Biochemist: The target is a bacterial site-specific DNA-methyltransferase (adenine-specific), with this sequence: MPFYSPLRYPGGKNKLAEFIASLCVNNKINKCYVEPYAGGASVALYLLLNGYVEEVIINDYDRAIYSFWYSILNYTERFCEKIKNTEVNLANWNKFKNIHSKKEEANLFDLGFATFFLNRTNRSGIITGGPIGGMMQEGKYKIDCRFNDENLIKRIQFIAIHKKNIRLYMMDALCLIEKMQNERKVNNLFFYFDPPYYSKGPLLYMSHYEHDDHKKLSEAIKRINKSKWVVSYDNTREIRELYATCEKREYFLLHTAYKVKKGEEILFISKGLLVPDKVN

The starting minibinder is: SLQEEVDNTYGIDGLKDQASNHRKNYPQLSDNIDRVVKGLIEGGPESPGFKEAKAAIEADGSRPAKFAKKFYEFAAEEAKVLFEKAARQ

Co-folded model of the target and the binder:
């Protein structure tokens, strides 16, 4: 099965994408889909490239992620040529790691390519992690095992065909919500919020949310009354309390980490959506 | 073989995925996408099967069908390149 996103991402969002698409069909949501925490944008691309929605808005406050999307949409041919001409080895890995370490100052195109390279060459696609096969390249799988340049170029080219149906922002999510609620066609908007997990791992948060950040986000999301929305989180007591008045569904993701736990994930759903009892 | 090379393209793989994704909500479109895949593998963009299936998708009028058109045009170009290369050698 082809993947639409050129970025690797943890977990099996494919089942969630199918669920969100069925939500769209069953609720006649077909205009503009908004992902304020886009990351790899797998759900957005699934909806757009299969024609469930007319347009997507991809937002990510991480300048590295934004720079990737900006570069493949606006410098498509240059990006694809760089894929062809870049050897996948530890020397280049160290070069791109250094560029990413300076992400607030780095040139937008160079940062976008470095982010892509690190995503494709690191274990589990974690940008700040280590390379597949390790620094000695003694593991079973080597640094280039997830870097099929011909396939990745085709993905990027196909996404770029649709660039006029993609709006891209690098905004704080609260600011994006406010901006989108002032749109003329606010009733055509459907949001999927995938914010940072409430439960923190030491290496997962280059920019993290504290409880108060999650609370502010929950208040902003719950004030959305002219658009439909869904938000996903890890299933913690604190998150359940923040969204206690909202319709919810518990579910699980298939992870490359080998263990699937039922009820580990939770969705909260805006009023008025027709929603199946089970996500998966 | 040429058919195997076409079958292994990104475009064909993407069309098979789209057919699967539409099975529940747009079953007729899903069937027509399957026909596009078969036609492109059999004879590329000039094959009668591709042209007939393409026409059926164009007549559908739904947004998923309009977006499927963008995808099979991408796949058709890939197949065209492979069929033309085979014809020269």
């Amino acid at each position: 099965m082809p993947f639409y996103s050129p970025l690797r991402y943890p977990g099996g969002k494919n089942k969630l994408a199918e669920f969100i698409a069925s939500l769209c069909v069953n609720n006649k949501i077909n205009k503009c889909y908004v992902e304020p925490y886009a990351g790899g944008a797998s759900v957005a691309l699934y909806l757009l490239l299969n024609g469930y929605v007319e347009e997507v808005i991809i937002n990510d406050y991480d300048r590295a992620i934004y720079s990737f999307w900006y570069s493949i949409l606006n410098y498509t041919e240059r990006f694809c040529e760089k894929i062809k001409n870049t050897e996948v080895n530890l020397a280049n890995w160290n070069k791109f790691k250094n560029i990413h370490s300076k992400k607030e100052e780095a040139n937008l195109f160079d940062l976008g390519f470095a982010t892509f390279f690190l995503n494709r060459t690191n274990r589990s696609g974690i940008i700040t992690g280590g390379p597949i096969g390790g620094m000695m390249q003694e593991g079973k799988y080597k640094i280039d095992c997830r870097f099929n340049d011909e396939n990745l170029i085709k993905r990027i080219q196909f996404i770029a065909i649709h660039k006029k149906n993609i709006r891209l922002y690098m905004m704080d999510a609260l600011c994006l919500i406010e901006k989108m609620q002032n749109e003329r066609k606010v009733n055509n908007l459907f949001f999927y919020f995938d914010p940072p997990y409430y439960s923190k791992g030491p290496l997962l948060y280059m920019s993290h949310y504290e409880h108060d950040d999650h609370k502010k986000l929950s208040e902003a999301i719950k004030r959305i009354n002219k658009s439909k929305w869904v938000v996903s989180y890890d299933n913690t007591r604190e998150i359940r309390e923040l969204y206690a008045t909202c319709e919810k569904r518990e579910y699980f993701l298939l992870h490359t980490a080998y263990k699937v736990k039922k009820g580990e994930e939770i969705l909260f759903i805006s009023k008025g959506l027709l929603v199946p009892d089970k996500v998966n | 073989s040429l058919q195997e090379e076409v079958d292994n393209t990104y475009g064909i793989d993407g069309l098979k995925d789209q057919a699967s994704n539409h099975r529940k909500n747009y079953p007729q479109l899903s069937d027509n996408i399957d026909r596009v895949v078969k036609g492109l593998i059999e004879g590329g963009p000039e094959s009668p099967g591709f042209k007939e299936a393409k026409a059926a998708i164009e007549a559908d009028g739904s947004r998923p069908a309009k977006f499927a058109k963008k995808f099979y045009e991408f796949a058709a170009e890939e197949a065209k390149v492979l069929f033309e290369k085979a014809a020269r050698q």

Structural biologist: All structures and binding effects here are inferred by computation, not observed.

Biochemist: Binder N25 rests against target V25. Does N25F make the predicted association less stable?

Structural biologist: Yes, far less stable, so the starting sequence remains our working design. The variant cannot be placed reliably on the target. The ring may be too bulky here, but there are no dependable contacts to confirm that.

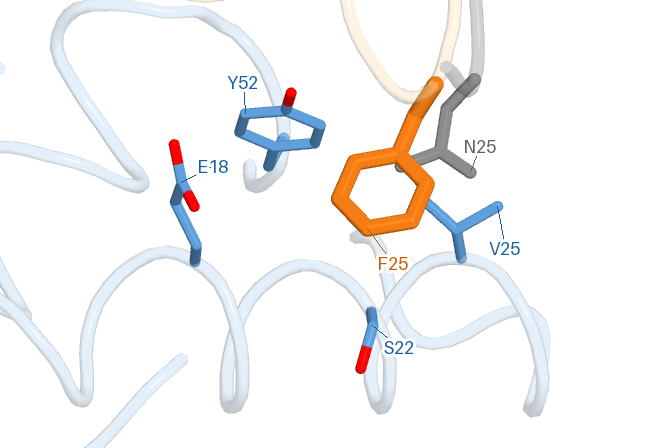
N25F near target E18, S22, V25 and Y52, with the old side chain gray, the new one orange and target residues blue. Throughout, dashed lines are the polar contacts of just the one model drawn; some don't hold up in repeat predictions, and the text doesn't count them.

Biochemist: Binder F67, in helix 5, lies against target L48, L49, G51 and H162. True or false: F67Q is predicted to outperform the working design.

Structural biologist: True, by a wide margin, and it becomes the working design. Glutamine contacts target L49, N50 and G51, and hydrogen-bonds to the L49 backbone and to H162. A slimmer side chain probably fits this stretch of backbone better than a rigid ring.

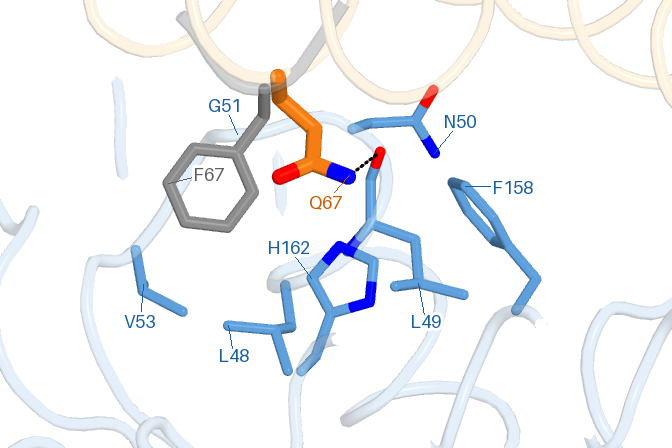
F67Q with target L48, L49, N50, G51 and H162.

Biochemist: Binder D17 touches target P2 and hydrogen-bonds to Y4, while binder N25 and P64 meet target V25 and G51, respectively. Is predicted binding worse after D17W/N25I/P64S?

Structural biologist: Yes, far worse. No trustworthy binding arrangement emerges, and the blame cannot be assigned to any single substitution.

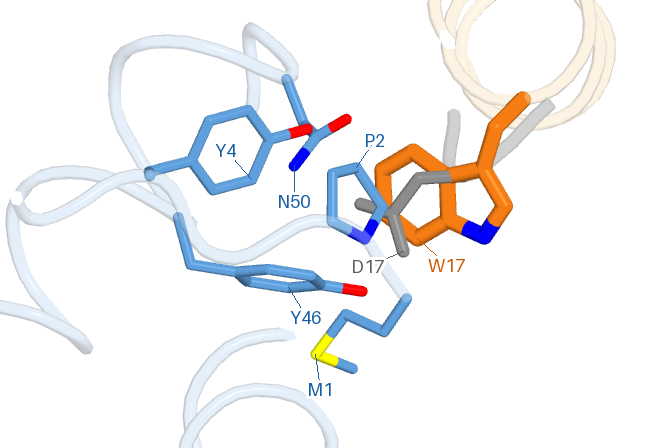
D17W with target M1, P2, Y4, Y46 and N50.

Biochemist: D17V/N21Y/K70L also replaces that aspartate. Binder N21 hydrogen-bonds to target Y46, N50 and, through its own backbone, Y52; binder K70 leans on target H162. Is the modelled association less stable?

Structural biologist: Yes, much less, and the binder's placement is uncertain. Removing polar side chains from helix 2 may cost hydrogen bonds that orient it, though their effect cannot be separated from that of K70L.

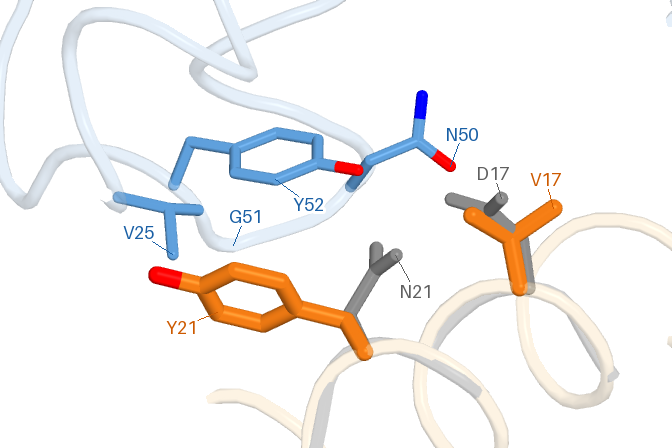
N21Y and D17V near target V25, N50, G51 and Y52, with the earlier binder overlaid on the new pose.

Biochemist: Binder H22 contacts target N50 and Y52, hydrogen-bonding to the N50 backbone and to Y52. True or false: H22Y is expected to beat the working design.

Structural biologist: False, it is expected to underperform. Tyrosine keeps the interactions with target N50 but loses those with Y52, and binder N21 stops packing against target N50. A salt bridge between binder R63 and target E54 does not compensate. Histidine's smaller ring seems better shaped to engage both neighbours.

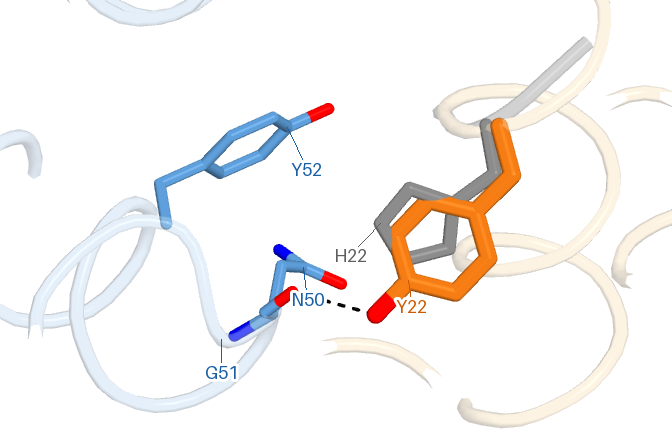
H22Y with target N50, G51 and Y52.

Biochemist: Binder Q18 hydrogen-bonds to the target's L49 backbone, binder loop residue Y26 grazes target V25 and Y52, and binder F74 covers target K154 and F158. Is computed binding worse after Q18F/Y26V/F74V?

Structural biologist: No, it is about the same, so the working design stays. Binder F18 meets target N50, binder V26 has no lasting contact, and binder V74 keeps only target F158. Some packing disappears elsewhere, while binder R63 gains a salt bridge to target E54. Gains and losses may cancel.

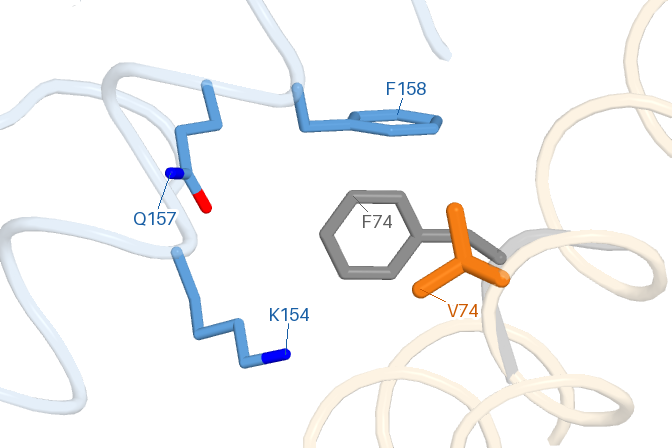
F74V with target K154, Q157 and F158.

Biochemist: Binder P64, in helix 5, sits against target G51. Does P64N destabilize the predicted complex?

Structural biologist: Yes, severely. No well-defined pose remains, so contacts cannot explain the drop. Proline restricts the backbone and may help set the geometry of this part of the helix.

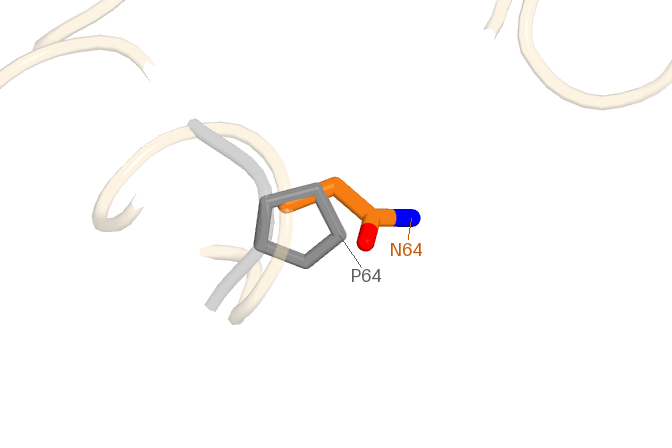
P64N, with the earlier binder overlaid on the new pose and no target residues drawn.

Biochemist: Next door, binder R63 lies along target G51 and E54. True or false: R63L would outperform the working design in the predictions.

Structural biologist: True, and it is carried forward. Leucine keeps those contacts and adds target V53, while binder F74 regains contact with target Q157. Arginine forms no salt bridge in the design it is compared with, so this spot apparently rewards nonpolar packing more than charge.

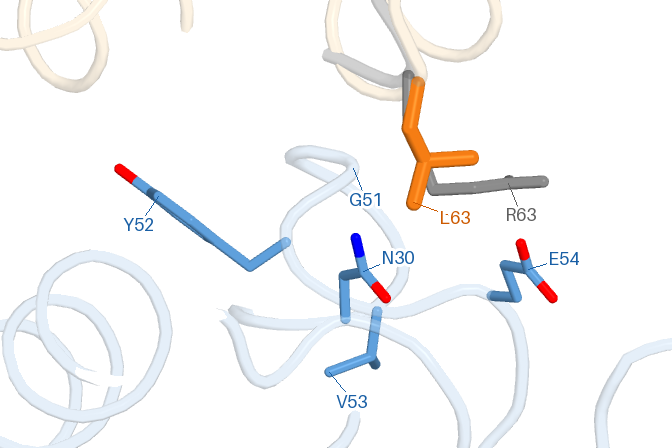
R63L with target N30, G51, Y52, V53 and E54.

Biochemist: Binder F71 nestles against target Y4 and F158. Is the design a worse predicted binder after F71A?

Structural biologist: No, it is about equal, and the working design is unchanged. Alanine still reaches target F158 but not Y4, and binder Q67 loses its bond to the target's L49 backbone. The large ring seems to bring little net benefit.

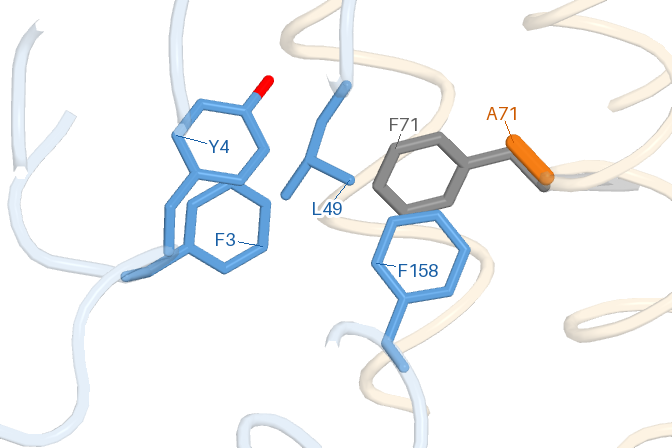
F71A with target F3, Y4, L49 and F158.

Biochemist: G14V/S30A/F71A combines that substitution with others. Binder G14 only brushes target F3, and binder S30, in helix 3, has no consistent contact. Is the modelled association less stable?

Structural biologist: No, it is modelled as more stable, and this becomes the working design. Binder V14 packs against target Y4 and F158, binder A71 touches target F158, and binder A30 stays out of the interface. Binder Y10 and K70 gain hydrogen bonds to the target's F3 backbone and N165, respectively, although some packing on target N50 goes. Since F71A alone ties, valine may be filling space the ring vacates, but S30A could also help by favoring a helix.

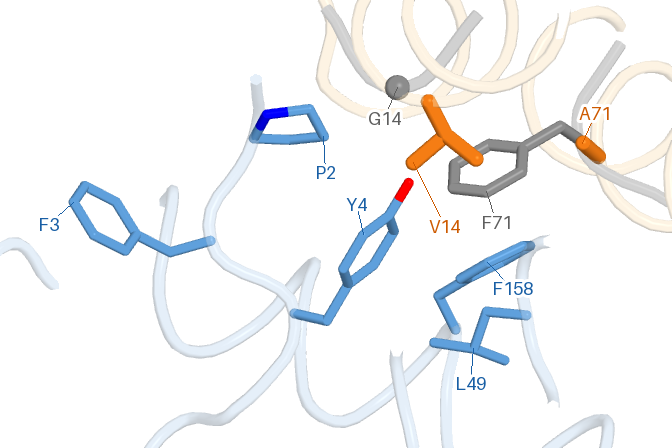
F71A and G14V with target P2, F3, Y4, L49 and F158.

Biochemist: Binder L63 touches target G51, V53 and E54. True or false: L63F is predicted to bind better than the working design.

Structural biologist: False, the prediction is a tie, and leucine stays. Phenylalanine covers the same residues, while binder Q67 trades its hydrogen bond with target H162 for one with the L48 backbone. Either hydrophobic side chain seems adequate.

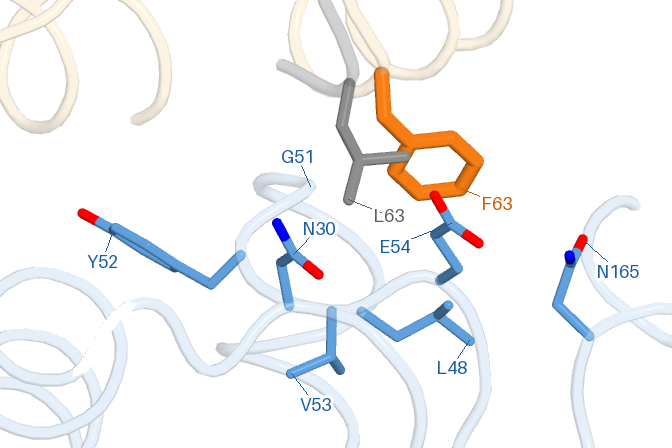
L63F with target residues including G51, V53 and E54.

Biochemist: Binder K70 rests on target H162 and hydrogen-bonds to N165. Is computed binding worse after K70T?

Structural biologist: No, it is much the same, so lysine is retained. Threonine gives up those partners and touches target I161 instead, suggesting that neither lysine's charge nor its reach is essential.

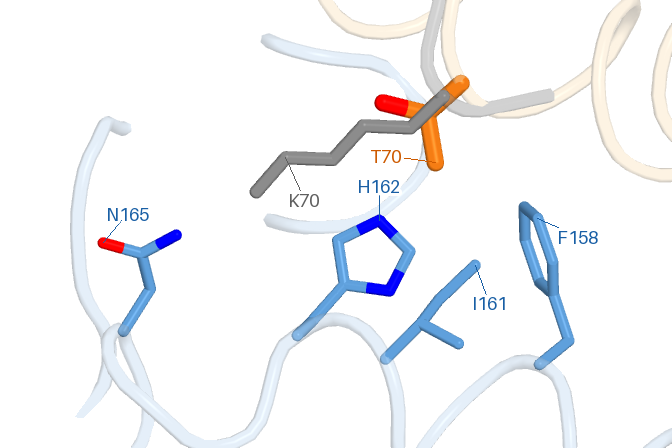
K70T with target F158, I161, H162 and N165.

Biochemist: Binder Y10 bonds to the target's F3 backbone and lies across K154, R155 and F158. Binder D13 touches target P2, and binder Q67 bonds to target L49 and H162. Does Y10V/D13L/Q67N make the predicted association less stable?

Structural biologist: Yes, and it is set aside. Binder V10 reaches only target N151 and K154, and binder L13 has no steady partner. Binder N67 touches target G51 and bonds to the L48 backbone. The salt bridge from binder E78 to target K154 also goes. Shortening positions 10 and 67 plausibly reduces coverage, though neither change is isolated.

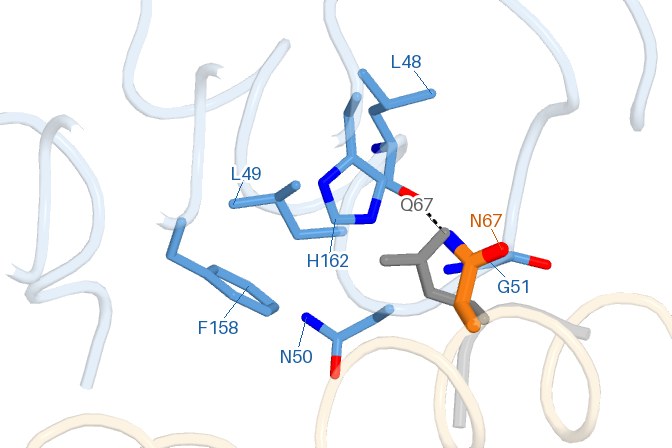
Q67N with target L48, L49, N50, G51 and H162.

Biochemist: In the working design, binder D13 meets target P2, binder N21 bonds to target Y46, N50 and Y52, and binder P64 just skims target N50 and G51. True or false: D13M/N21Y/P64N is expected to outperform it.

Structural biologist: False, it is expected to bind worse. Binder M13 makes no persistent contact. Binder Y21 lies against target M1, Y46 and N50 without asparagine's hydrogen bonds, and binder D17 loses its bond to target Y4. Those losses may outweigh new bonds from binder N64 to the target backbone at N50 and G51. Unlike the earlier variants containing N21Y or P64N, this one has a defined pose, so context evidently matters.

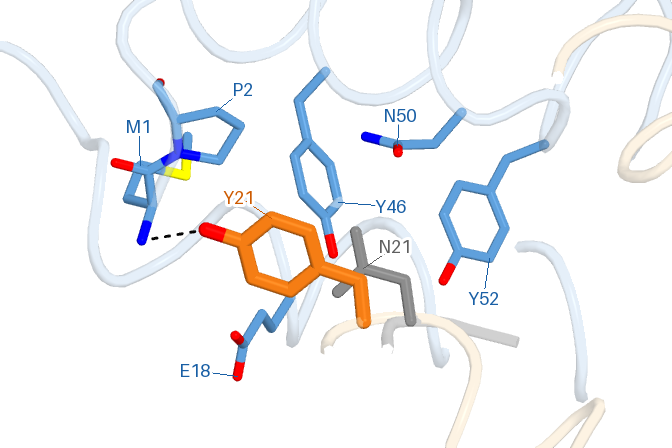
N21Y with target M1, P2, E18, Y46, N50 and Y52.

Biochemist: Binder Q67 hydrogen-bonds to the target's L49 backbone and H162. Is predicted binding worse after Q67I?

Structural biologist: No, it is about the same, and glutamine stays. Isoleucine fits against target L49, N50, G51 and H162 without those bonds, and binder K70 loses its bond to target N165. The earlier gain over phenylalanine may therefore owe more to size and shape than to polarity.

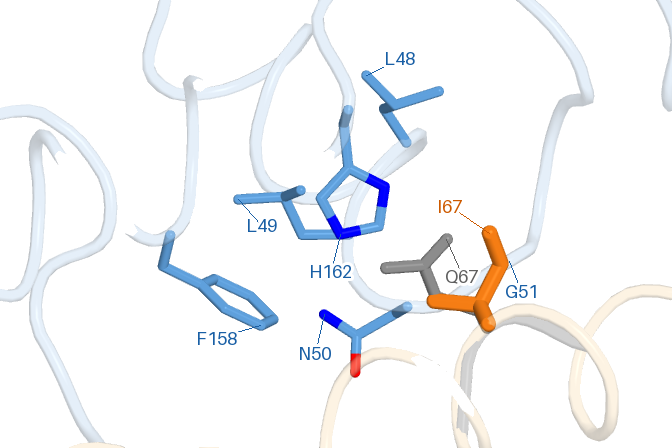
Q67I with target L48, L49, N50, G51 and H162.

Biochemist: Binder D17 contacts target M1 and P2 and bonds to Y4, binder Q18 bonds to the target's L49 backbone, and binder K66 has no regular partner. Does D17Q/Q18F/K66R destabilize the modelled complex?

Structural biologist: No, predicted stability is similar, and the working design stands. Binder Q17 keeps the packing but loses the bond, binder F18 meets target N50 and G51, and binder R66 forms a salt bridge with target E54. Binder V14 shifts from target Y4 to P2, and binder N21 loses some contact. The new interactions may offset those lost.

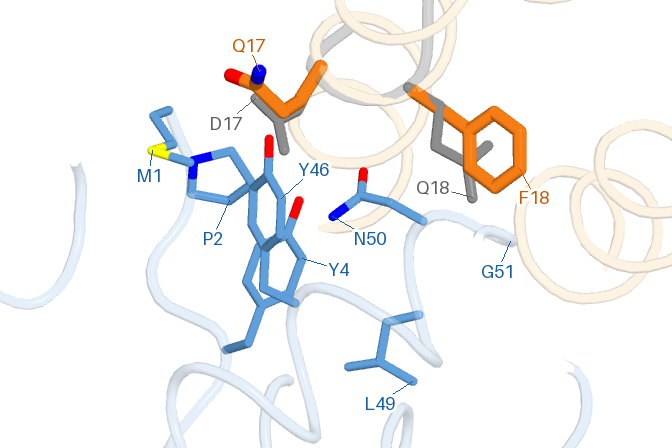
D17Q and Q18F with target M1, P2, Y4, L49, N50 and G51.

Biochemist: Which design comes out best overall?

Structural biologist: The one carrying G14V/S30A/R63L/F67Q/F71A, predicted to bind far better than the start through a confidently modelled interface. Its sequence is: SLQEEVDNTYGIDVLKDQASNHRKNYPQLADNIDRVVKGLIEGGPESPGFKEAKAAIEADGSLPAKQAKKAYEFAAEEAKVLFEKAARQ

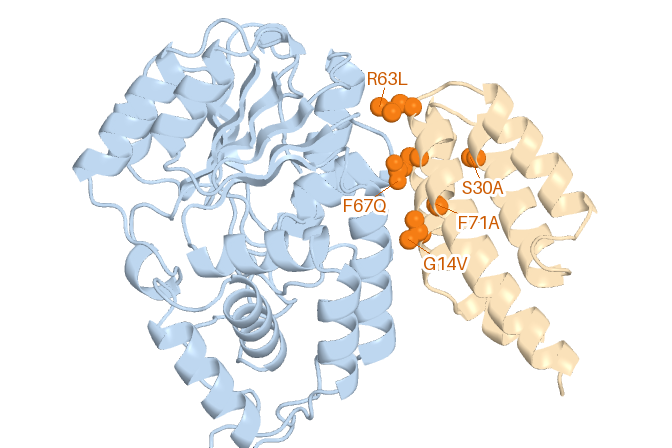
The whole final complex, with the target pale blue, the binder pale orange and side chains that differ from the start as orange spheres.

Biochemist: What does this target want from a binder?

Structural biologist: The predictions favor an interface carried by helices 2 and 5. The clearest preferences are on helix 5: a medium-sized glutamine or isoleucine at 67, against target L49 to G51, and a hydrophobic leucine or phenylalanine at 63, beside target V53. Position 71 can be small, and 70 accepts threonine. Binder F74 and E78 cover the target helix around K154, though neither is varied alone.

On helix 2, the favored design has Y10 and V14 against target F158, followed by polar D17, N21 and H22, which hydrogen-bond to target Y4, Y46, N50 and Y52. Except for binder H22, that evidence comes from combined substitutions. The predictions argue against phenylalanine at 25 or 67, tyrosine at 22, asparagine in place of proline at 64 and, less certainly, large aromatics at 17 or 21.